The target is CsgH, a curli-like amyloid fiber formation chaperone from an unclassified Rhizobium.

Target sequence: MRERLKLICLCTMASLWSSSLVSAEETTDQIVNGKISDPRIAECGVRISSGLIVPFLEANADFDGSYEIAVSKHSSSGTSQTRQTNQIKGGAMAVVQIAVDVPATAELDLQVSDKEGRMVCVLQQTVNLEAGPLRI

Starting minibinder sequence: LEYFDSLEVTVPDPKDGNKSLTFRIRVTAYKDDDGNITDFEVTAELESFDDSDFSDLNSTTEFIFSDKNGKKVYARFDLNEILKELLKKLQ

Backbone model:
Amino acid sequence: MRERLKLICLCTMASLWSSSLVSAEETTDQIVNGKISDPRIAECGVRISSGLIVPFLEANADFDGSYEIAVSKHSSSGTSQTRQTNQIKGGAMAVVQIAVDVPATAELDLQVSDKEGRMVCVLQQTVNLEAGPLRI
Amino acid sequence: LEYFDSLEVTVPDPKDGNKSLTFRIRVTAYKDDDGNITDFEVTAELESFDDSDFSDLNSTTEFIFSDKNGKKVYARFDLNEILKELLKKLQ
């Protein structure tokens, strides 16, 4: 069964913005690895494909904790900050996909903590997000 | 009508990997006939919801959007509160 909950926030705006469509080479996935500080974590980081930002985690099956991913994006449409916090149960991180308009610059902040609040993976990096291939 | 940004979260049921909950937030810009942005809308949609017990979710989404003129839209979603509200409507 599909459920919808709609929260409307209306603002009056007096500006134009545009998506940037530029000639670009074929984009490939970009992987930004986090700094791991606990042996229960095998991999952590962010995978990027054009304007799609996907955090990932590989951890022991008994690892419980939480993660927070924050993306601060700057593009021709403006700026945005997206912050998502989820629990990690049984070593599994929820699948999170953040899509932003491109081209853009993005500041990525990933923090993974165990159930005692100890930091086990951190990532803080600025990346350039490019438009995908244009095929005419 | 154009989307600026979106977020999709898929949470698998820890007891049954074939079940999941998908939550999507979208920012939508509205334009007048001259192409000026006149409005923003932030919507949250629950794309799928099984009869599974997701009561122990601790998921929070915060979104702030500023256009190039400095107009701001702020939204915060607590998934547990959204699910509680939806469950009340099913009674």

All structures and binding effects described here are predicted by computation rather than measured.

## Variant 1: positions 34 and 40

Changing the binder's aspartate 34 to asparagine and phenylalanine 40 to glutamine leaves predicted binding about level with the parent sequence, the best design so far. Neither position holds a steady target contact before or after, and the edits are dropped.

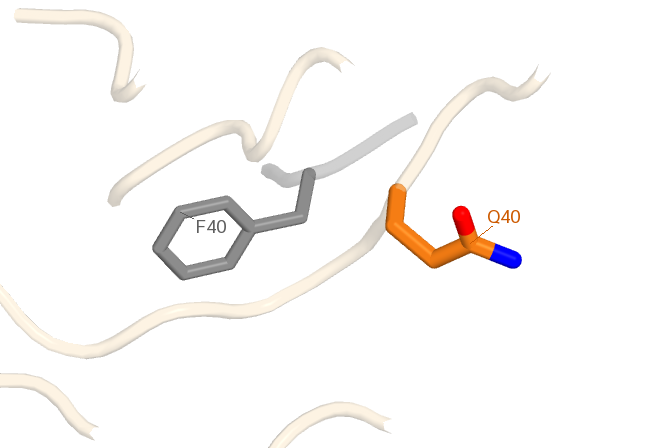
Phenylalanine 40 to glutamine, with the old binder overlaid on the new pose; close-ups show old side chains gray, new ones orange and target residues blue, though none is near enough here. The close-ups each come from a single predicted structure, whose polar contacts are dashed; only those that persist from model to model count as bonds in the text.

## Variant 2: positions 39 and 45

With aspartate 39 to glutamate and glutamate 45 to aspartate, the variant scores about the same as the parent sequence, which stays. Both edits preserve charge. Position 39 still lacks a stable contact, while position 45 grazes target Lys6 instead of Leu5.

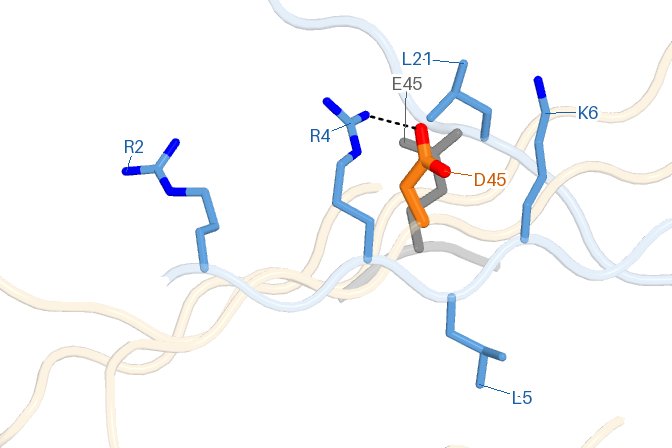
Glutamate 45 to aspartate, near target Arg4, Leu5 and Lys6.

## Variant 3: positions 43, 49 and 60

Threonine 43 to asparagine, phenylalanine 49 to tryptophan and threonine 60 to tyrosine give a poorer predicted binder and are discarded. Binder Thr60 pairs its backbone with target Thr85, whereas the tyrosine rests against and hydrogen-bonds to target Arg83. The other two positions make marginal contact at most.

The binder shifts, losing the salt bridge from its Asp5 to target Lys73 and packing against target Val100 and Gln84. These losses may outweigh the new contacts, but no single edit can be blamed.

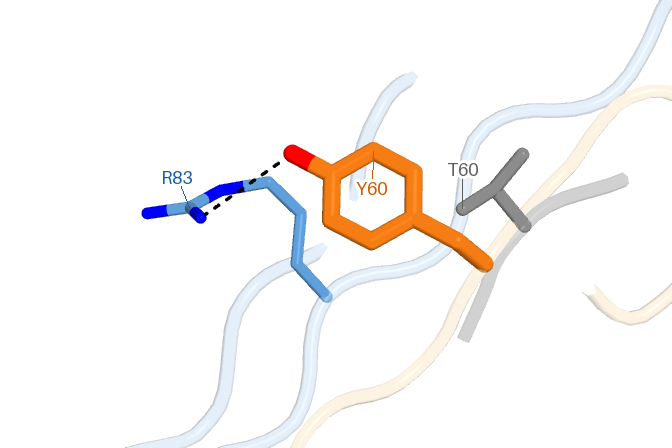
Threonine 60 to tyrosine beside target Arg83, with the old binder overlaid on the new pose.

## Variant 4: positions 31 and 46

The variant carrying lysine 31 to leucine and leucine 46 to arginine scores below the parent sequence and is set aside. Originally, binder Lys31 has no steady partner and Leu46 only brushes target Glu3 and Arg4. The new complex is too uncertain for its contacts to explain the decline.

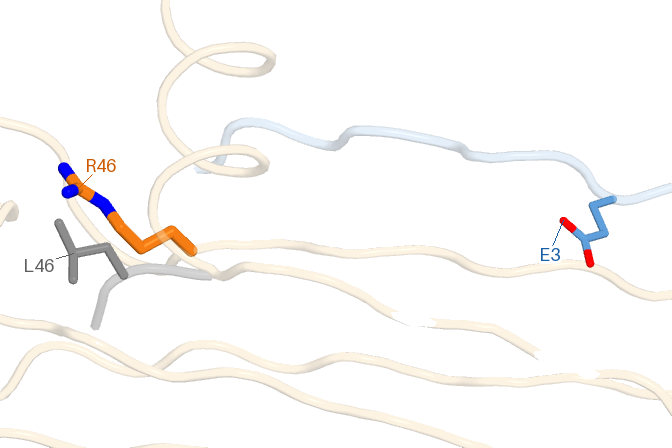
Leucine 46 to arginine, near target Glu3.

## Variant 5: position 62

Glutamate 62 to leucine makes little difference to predicted binding and is not kept. The salt bridge to target Arg83 disappears while the backbone hydrogen bond to it survives, suggesting that the charge pair is dispensable.

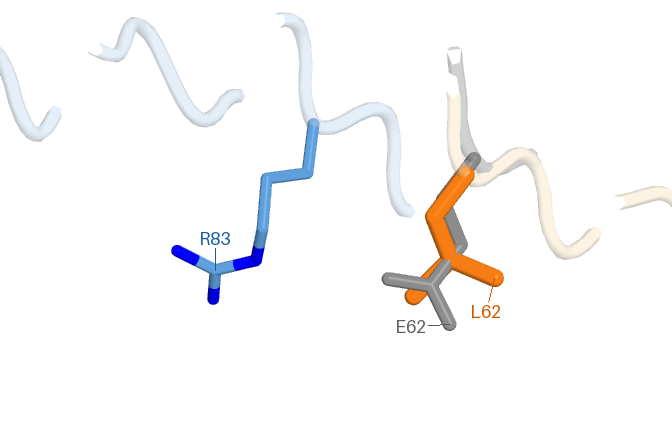
Glutamate 62 to leucine beside target Arg83, with the old binder overlaid on the new pose.

## Variant 6: position 46

With leucine 46 to asparagine alone, the design is expected to be a far weaker binder, so leucine stays. The variant cannot be placed reliably on the target. Because the leucine hardly meets the target, a plausible inference is that its nonpolar side chain supports the binder's own fold.

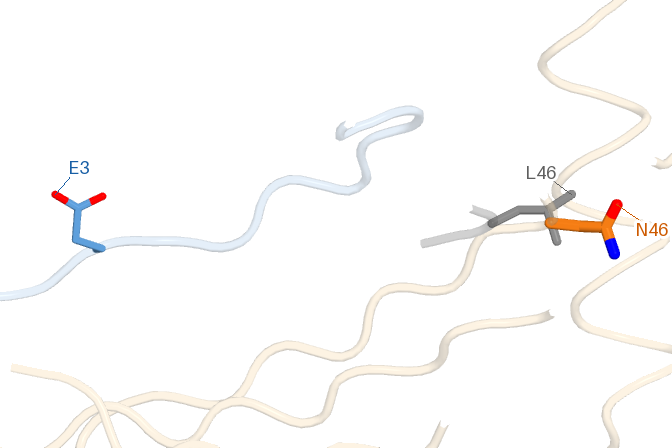
Leucine 46 to asparagine, near target Glu3.

## Variant 7: position 90

Leucine 90 to valine scores on a par with the parent sequence and is not adopted. The shorter side chain gives up packing against target Met1, a contact that apparently contributes little.

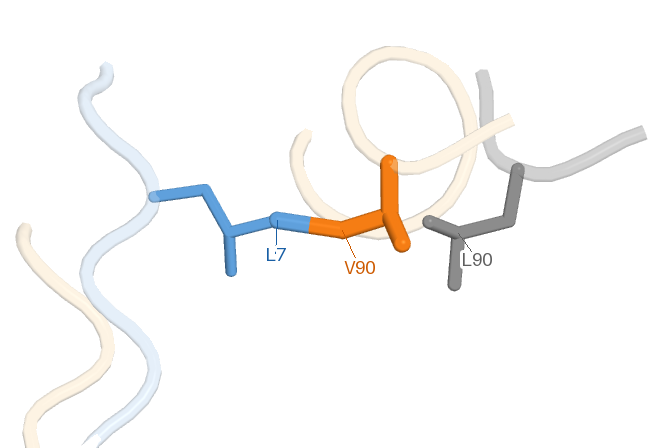
Leucine 90 to valine near target Leu7, with the old binder overlaid on the new pose.

## Variant 8: position 46

Leucine 46 to glutamate yields a much poorer predicted binder and is rejected. No dependable binding arrangement emerges. Repulsion from target Glu3 is conceivable, but neutral asparagine also fares badly, so lost hydrophobicity is the more consistent explanation.

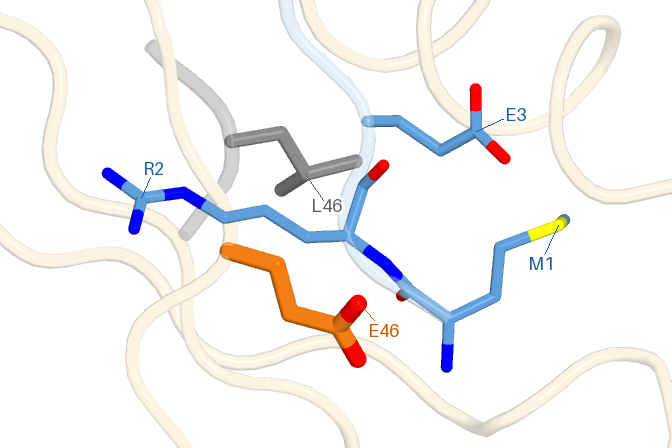
Leucine 46 to glutamate, overlaid on the earlier pose near target Met1, Arg2 and Glu3.

## Variant 9: positions 8 and 46

Combining glutamate 8 to tyrosine with leucine 46 to aspartate scores far below the parent sequence, and neither edit is retained. Binder Glu8 pairs its backbone with target Gln97, but the variant's contacts are unresolved. Another polar residue at 46 could account for the loss, leaving the tyrosine's effect unknown.

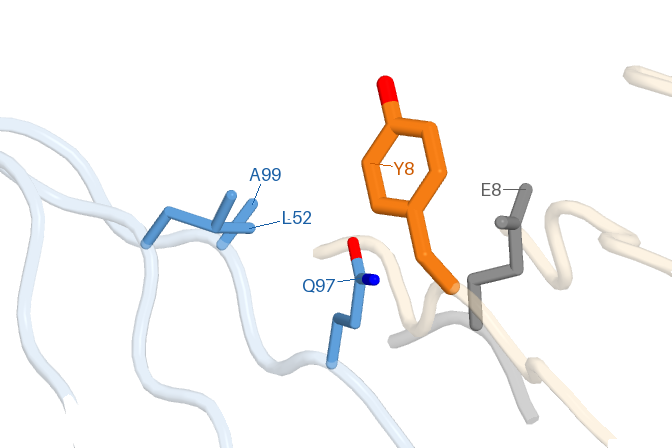
Glutamate 8 to tyrosine, with target Leu52, Gln97 and Ala99.

## Variant 10: positions 9 and 74

Valine 9 to proline and tyrosine 74 to isoleucine are expected to make a far weaker binder and are dropped. Binder Val9 lies against target Gln84 and Val96, Tyr74 has no lasting target contact, and the variant's placement is uncertain. Proline lacks an amide hydrogen and may distort the binder's first strand, although the edit at 74 could also contribute.

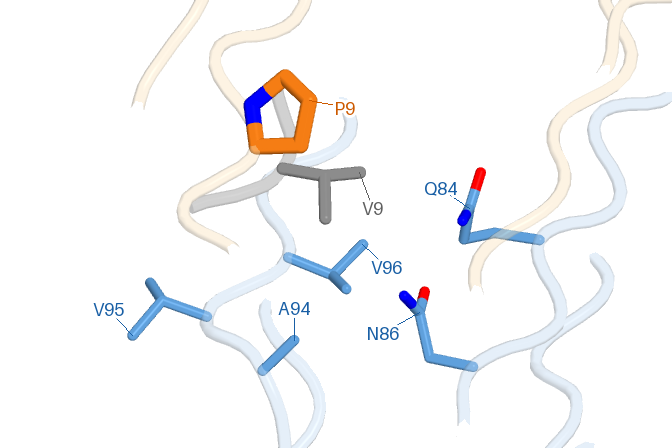
Valine 9 to proline, overlaid on the earlier pose near target Gln84, Val95 and Val96.

## Variant 11: position 11

Valine 11 to phenylalanine gives a better predicted binder, which becomes the parent sequence. Valine scarcely reaches target Asn86 and Ala94, whereas the larger ring packs against both, probably filling unused space. Binder Thr60 also gains a backbone hydrogen bond to target Gln84, though that bond appears in variants 1 and 2 without benefit.

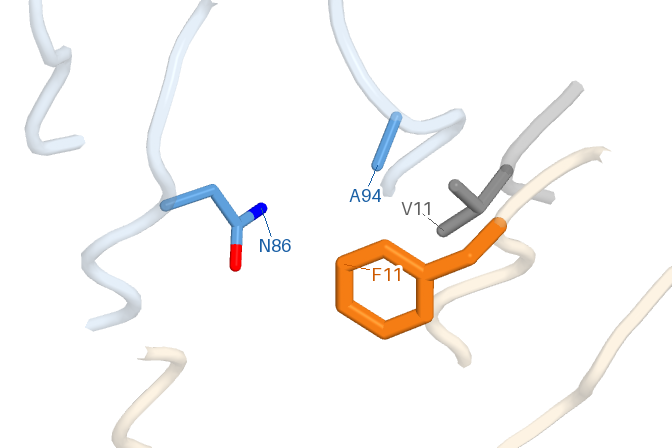
Valine 11 to phenylalanine, with target Asn86 and Ala94.

## Variant 12: positions 5 and 7

With aspartate 5 to serine and leucine 7 to isoleucine, the variant scores above the parent sequence and replaces it. Binder Asp5 forms a salt bridge with target Lys73 and contacts Ser80 and Val100, but lies near the target's negatively charged Asp101. Serine exchanges these interactions for a hydrogen bond to target Thr82. Isoleucine keeps leucine's contacts with target Gln84 and Ile98 and adds Val96.

As the binder shifts, its Tyr3 meets target Gly78 and its Phe4 meets target Ala99 and Val100, while its Phe63 and Phe65 lose some packing. Relief of charge repulsion and a closer fit may both help, but the edits are not tested separately.

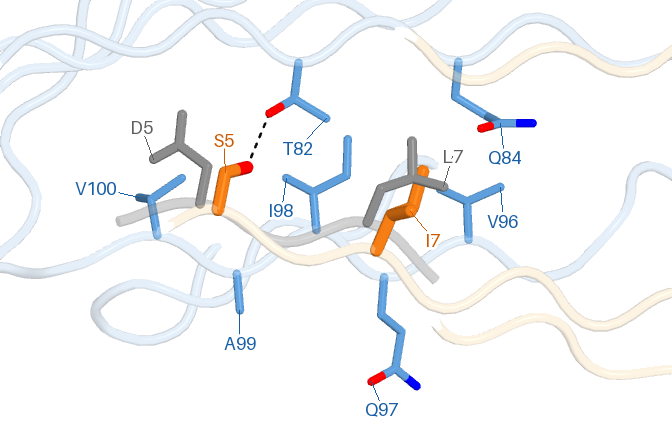
Aspartate 5 to serine and leucine 7 to isoleucine near target Thr82, Gln84, Val96 and Ile98, with the old binder overlaid on the new pose.

## Variant 13: positions 4 and 64

Phenylalanine 4 to serine and isoleucine 64 to serine leave predicted binding essentially unchanged and are not carried forward. Position 4 loses its packing on target Ala99, Val100 and Asp101, along with a backbone hydrogen bond to the last. Position 64 keeps its backbone pairing with target Gln81. Neither large side chain seems essential, though new packing of binder Glu62 against target Arg83 may compensate.

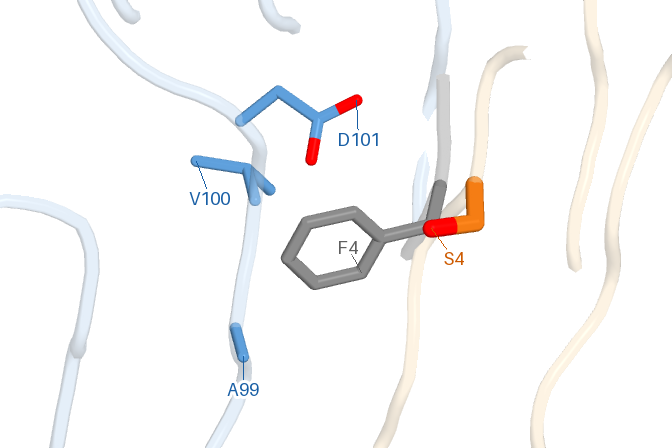
Phenylalanine 4 to serine, with target Ala99, Val100 and Asp101.

## Variant 14: position 8

Glutamate 8 to asparagine produces a poorer predicted binder, so glutamate remains. The backbone bond to target Gln97 persists, but the binder moves: its Phe4 loses packing with target Ala99 and Val100, and its Lys31 with target Ser77. Asparagine's lower preference for strand conformations may underlie this loosening.

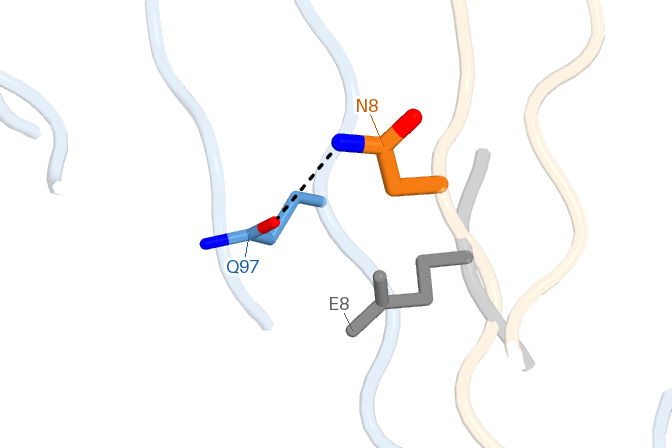
Glutamate 8 to asparagine, beside target Gln97.

## Variant 15: position 1

Leucine 1 to tyrosine scores level with the parent sequence, which is retained. Neither side chain engages the target consistently from this end of the binder.

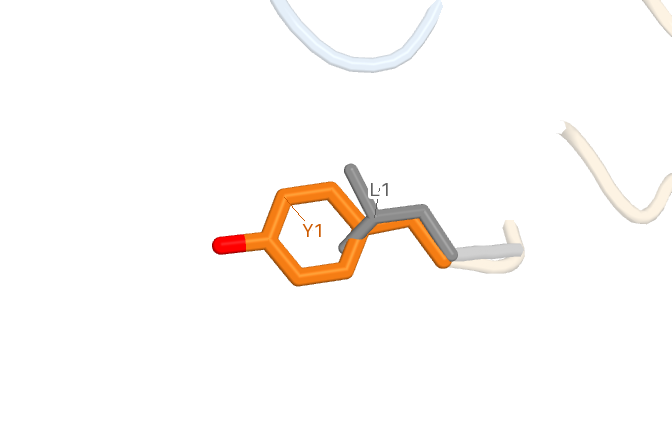
Leucine 1 to tyrosine, with no target residue near enough to draw.

## Variant 16: positions 45, 46 and 90

Glutamate 45 to lysine, leucine 46 to alanine and leucine 90 to isoleucine are together expected to give a stronger binder, and all are kept. Lys45 newly grazes target Leu7, as position 46 does before and after. Position 90 loses its packing with target Leu5, and binder Phe11 with target Asn86.

These contacts do not explain the gain. Alanine is at least tolerated at 46 in this combination, suggesting that nonpolar character matters more there than size.

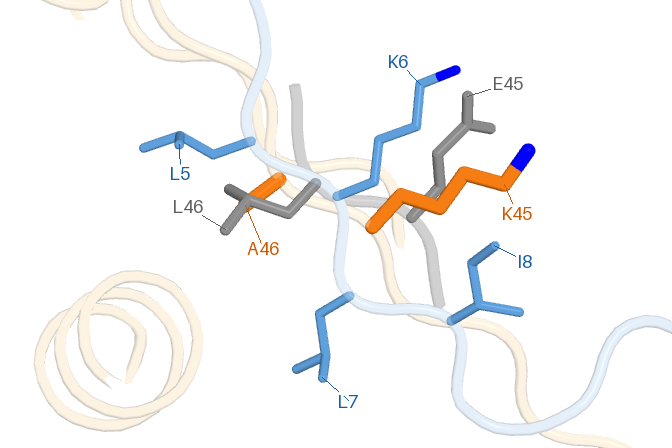
Leucine 46 to alanine and glutamate 45 to lysine, near target Leu5, Lys6, Leu7 and Ile8.

## Variant 17: position 7

Isoleucine 7 to alanine scores above the parent sequence and is adopted. Isoleucine packs against target Gln84, Val96 and Ile98, whereas alanine only skims Gln84, Gln97 and Ile98. Reduced contact does not itself explain the improvement; possibly the small methyl group lets the neighboring backbones pair with less crowding.

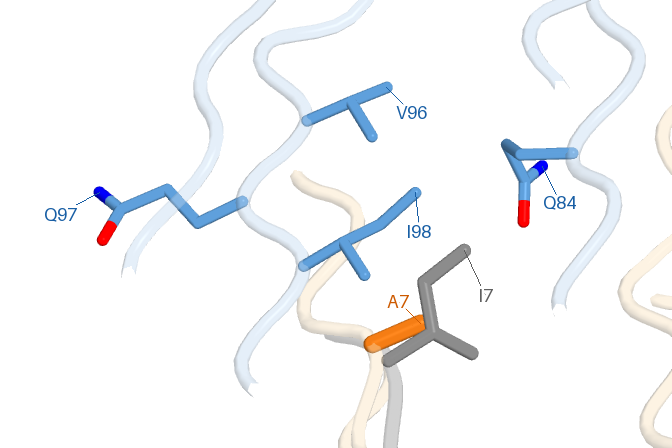
Isoleucine 7 to alanine, with target Gln84, Val96, Gln97 and Ile98.

## What the predictions favor

Variant 17 is the best design overall and a far better predicted binder than the start. It carries aspartate 5 to serine, leucine 7 to alanine, valine 11 to phenylalanine, glutamate 45 to lysine, leucine 46 to alanine and leucine 90 to isoleucine.

Final sequence: LEYFSSAEVTFPDPKDGNKSLTFRIRVTAYKDDDGNITDFEVTAKAESFDDSDFSDLNSTTEFIFSDKNGKKVYARFDLNEILKELLKKIQ

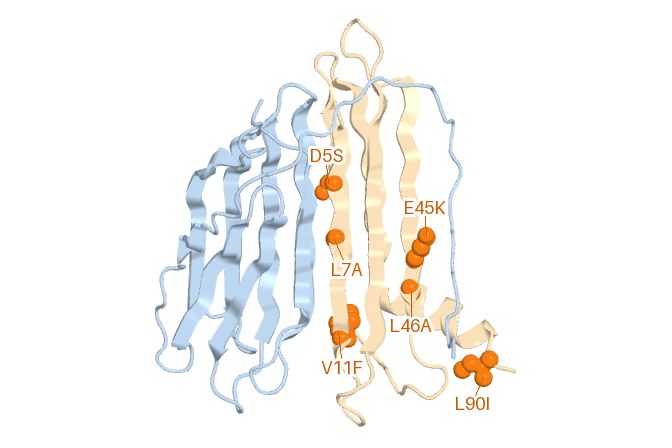
The final complex, with the target pale blue, the binder pale orange and side chains that differ from the start as orange spheres.

The confidently modelled interface rests on backbone pairing along two strands. Binder Phe4, Ser6, Glu8 and Thr10 pair with target Asp101, Ala99, Gln97 and Val95, while binder Thr60, Glu62, Ile64 and Ser66 pair with target Thr85, Arg83, Gln81 and Thr79. Target Gln84 also receives hydrogen bonds from binder Ser59 and Thr61 and packing from binder Val9.

Within this frame, the predictions favor an aromatic ring at binder position 11, against target Ala94, and a small side chain at 7. A small, neutral hydrogen-bonding residue at 5 and lysine at 45 are also favored, though only as parts of combined edits. Position 46 is best kept nonpolar, while positions 1, 4, 62, 64 and 90 tolerate the substitutions tried.

The predictions disfavor polar or charged residues at 46 and asparagine at 8. Less certainly, since each comes with other edits, they argue against proline at 9 and tyrosine at 60, both of which may disturb the paired strands.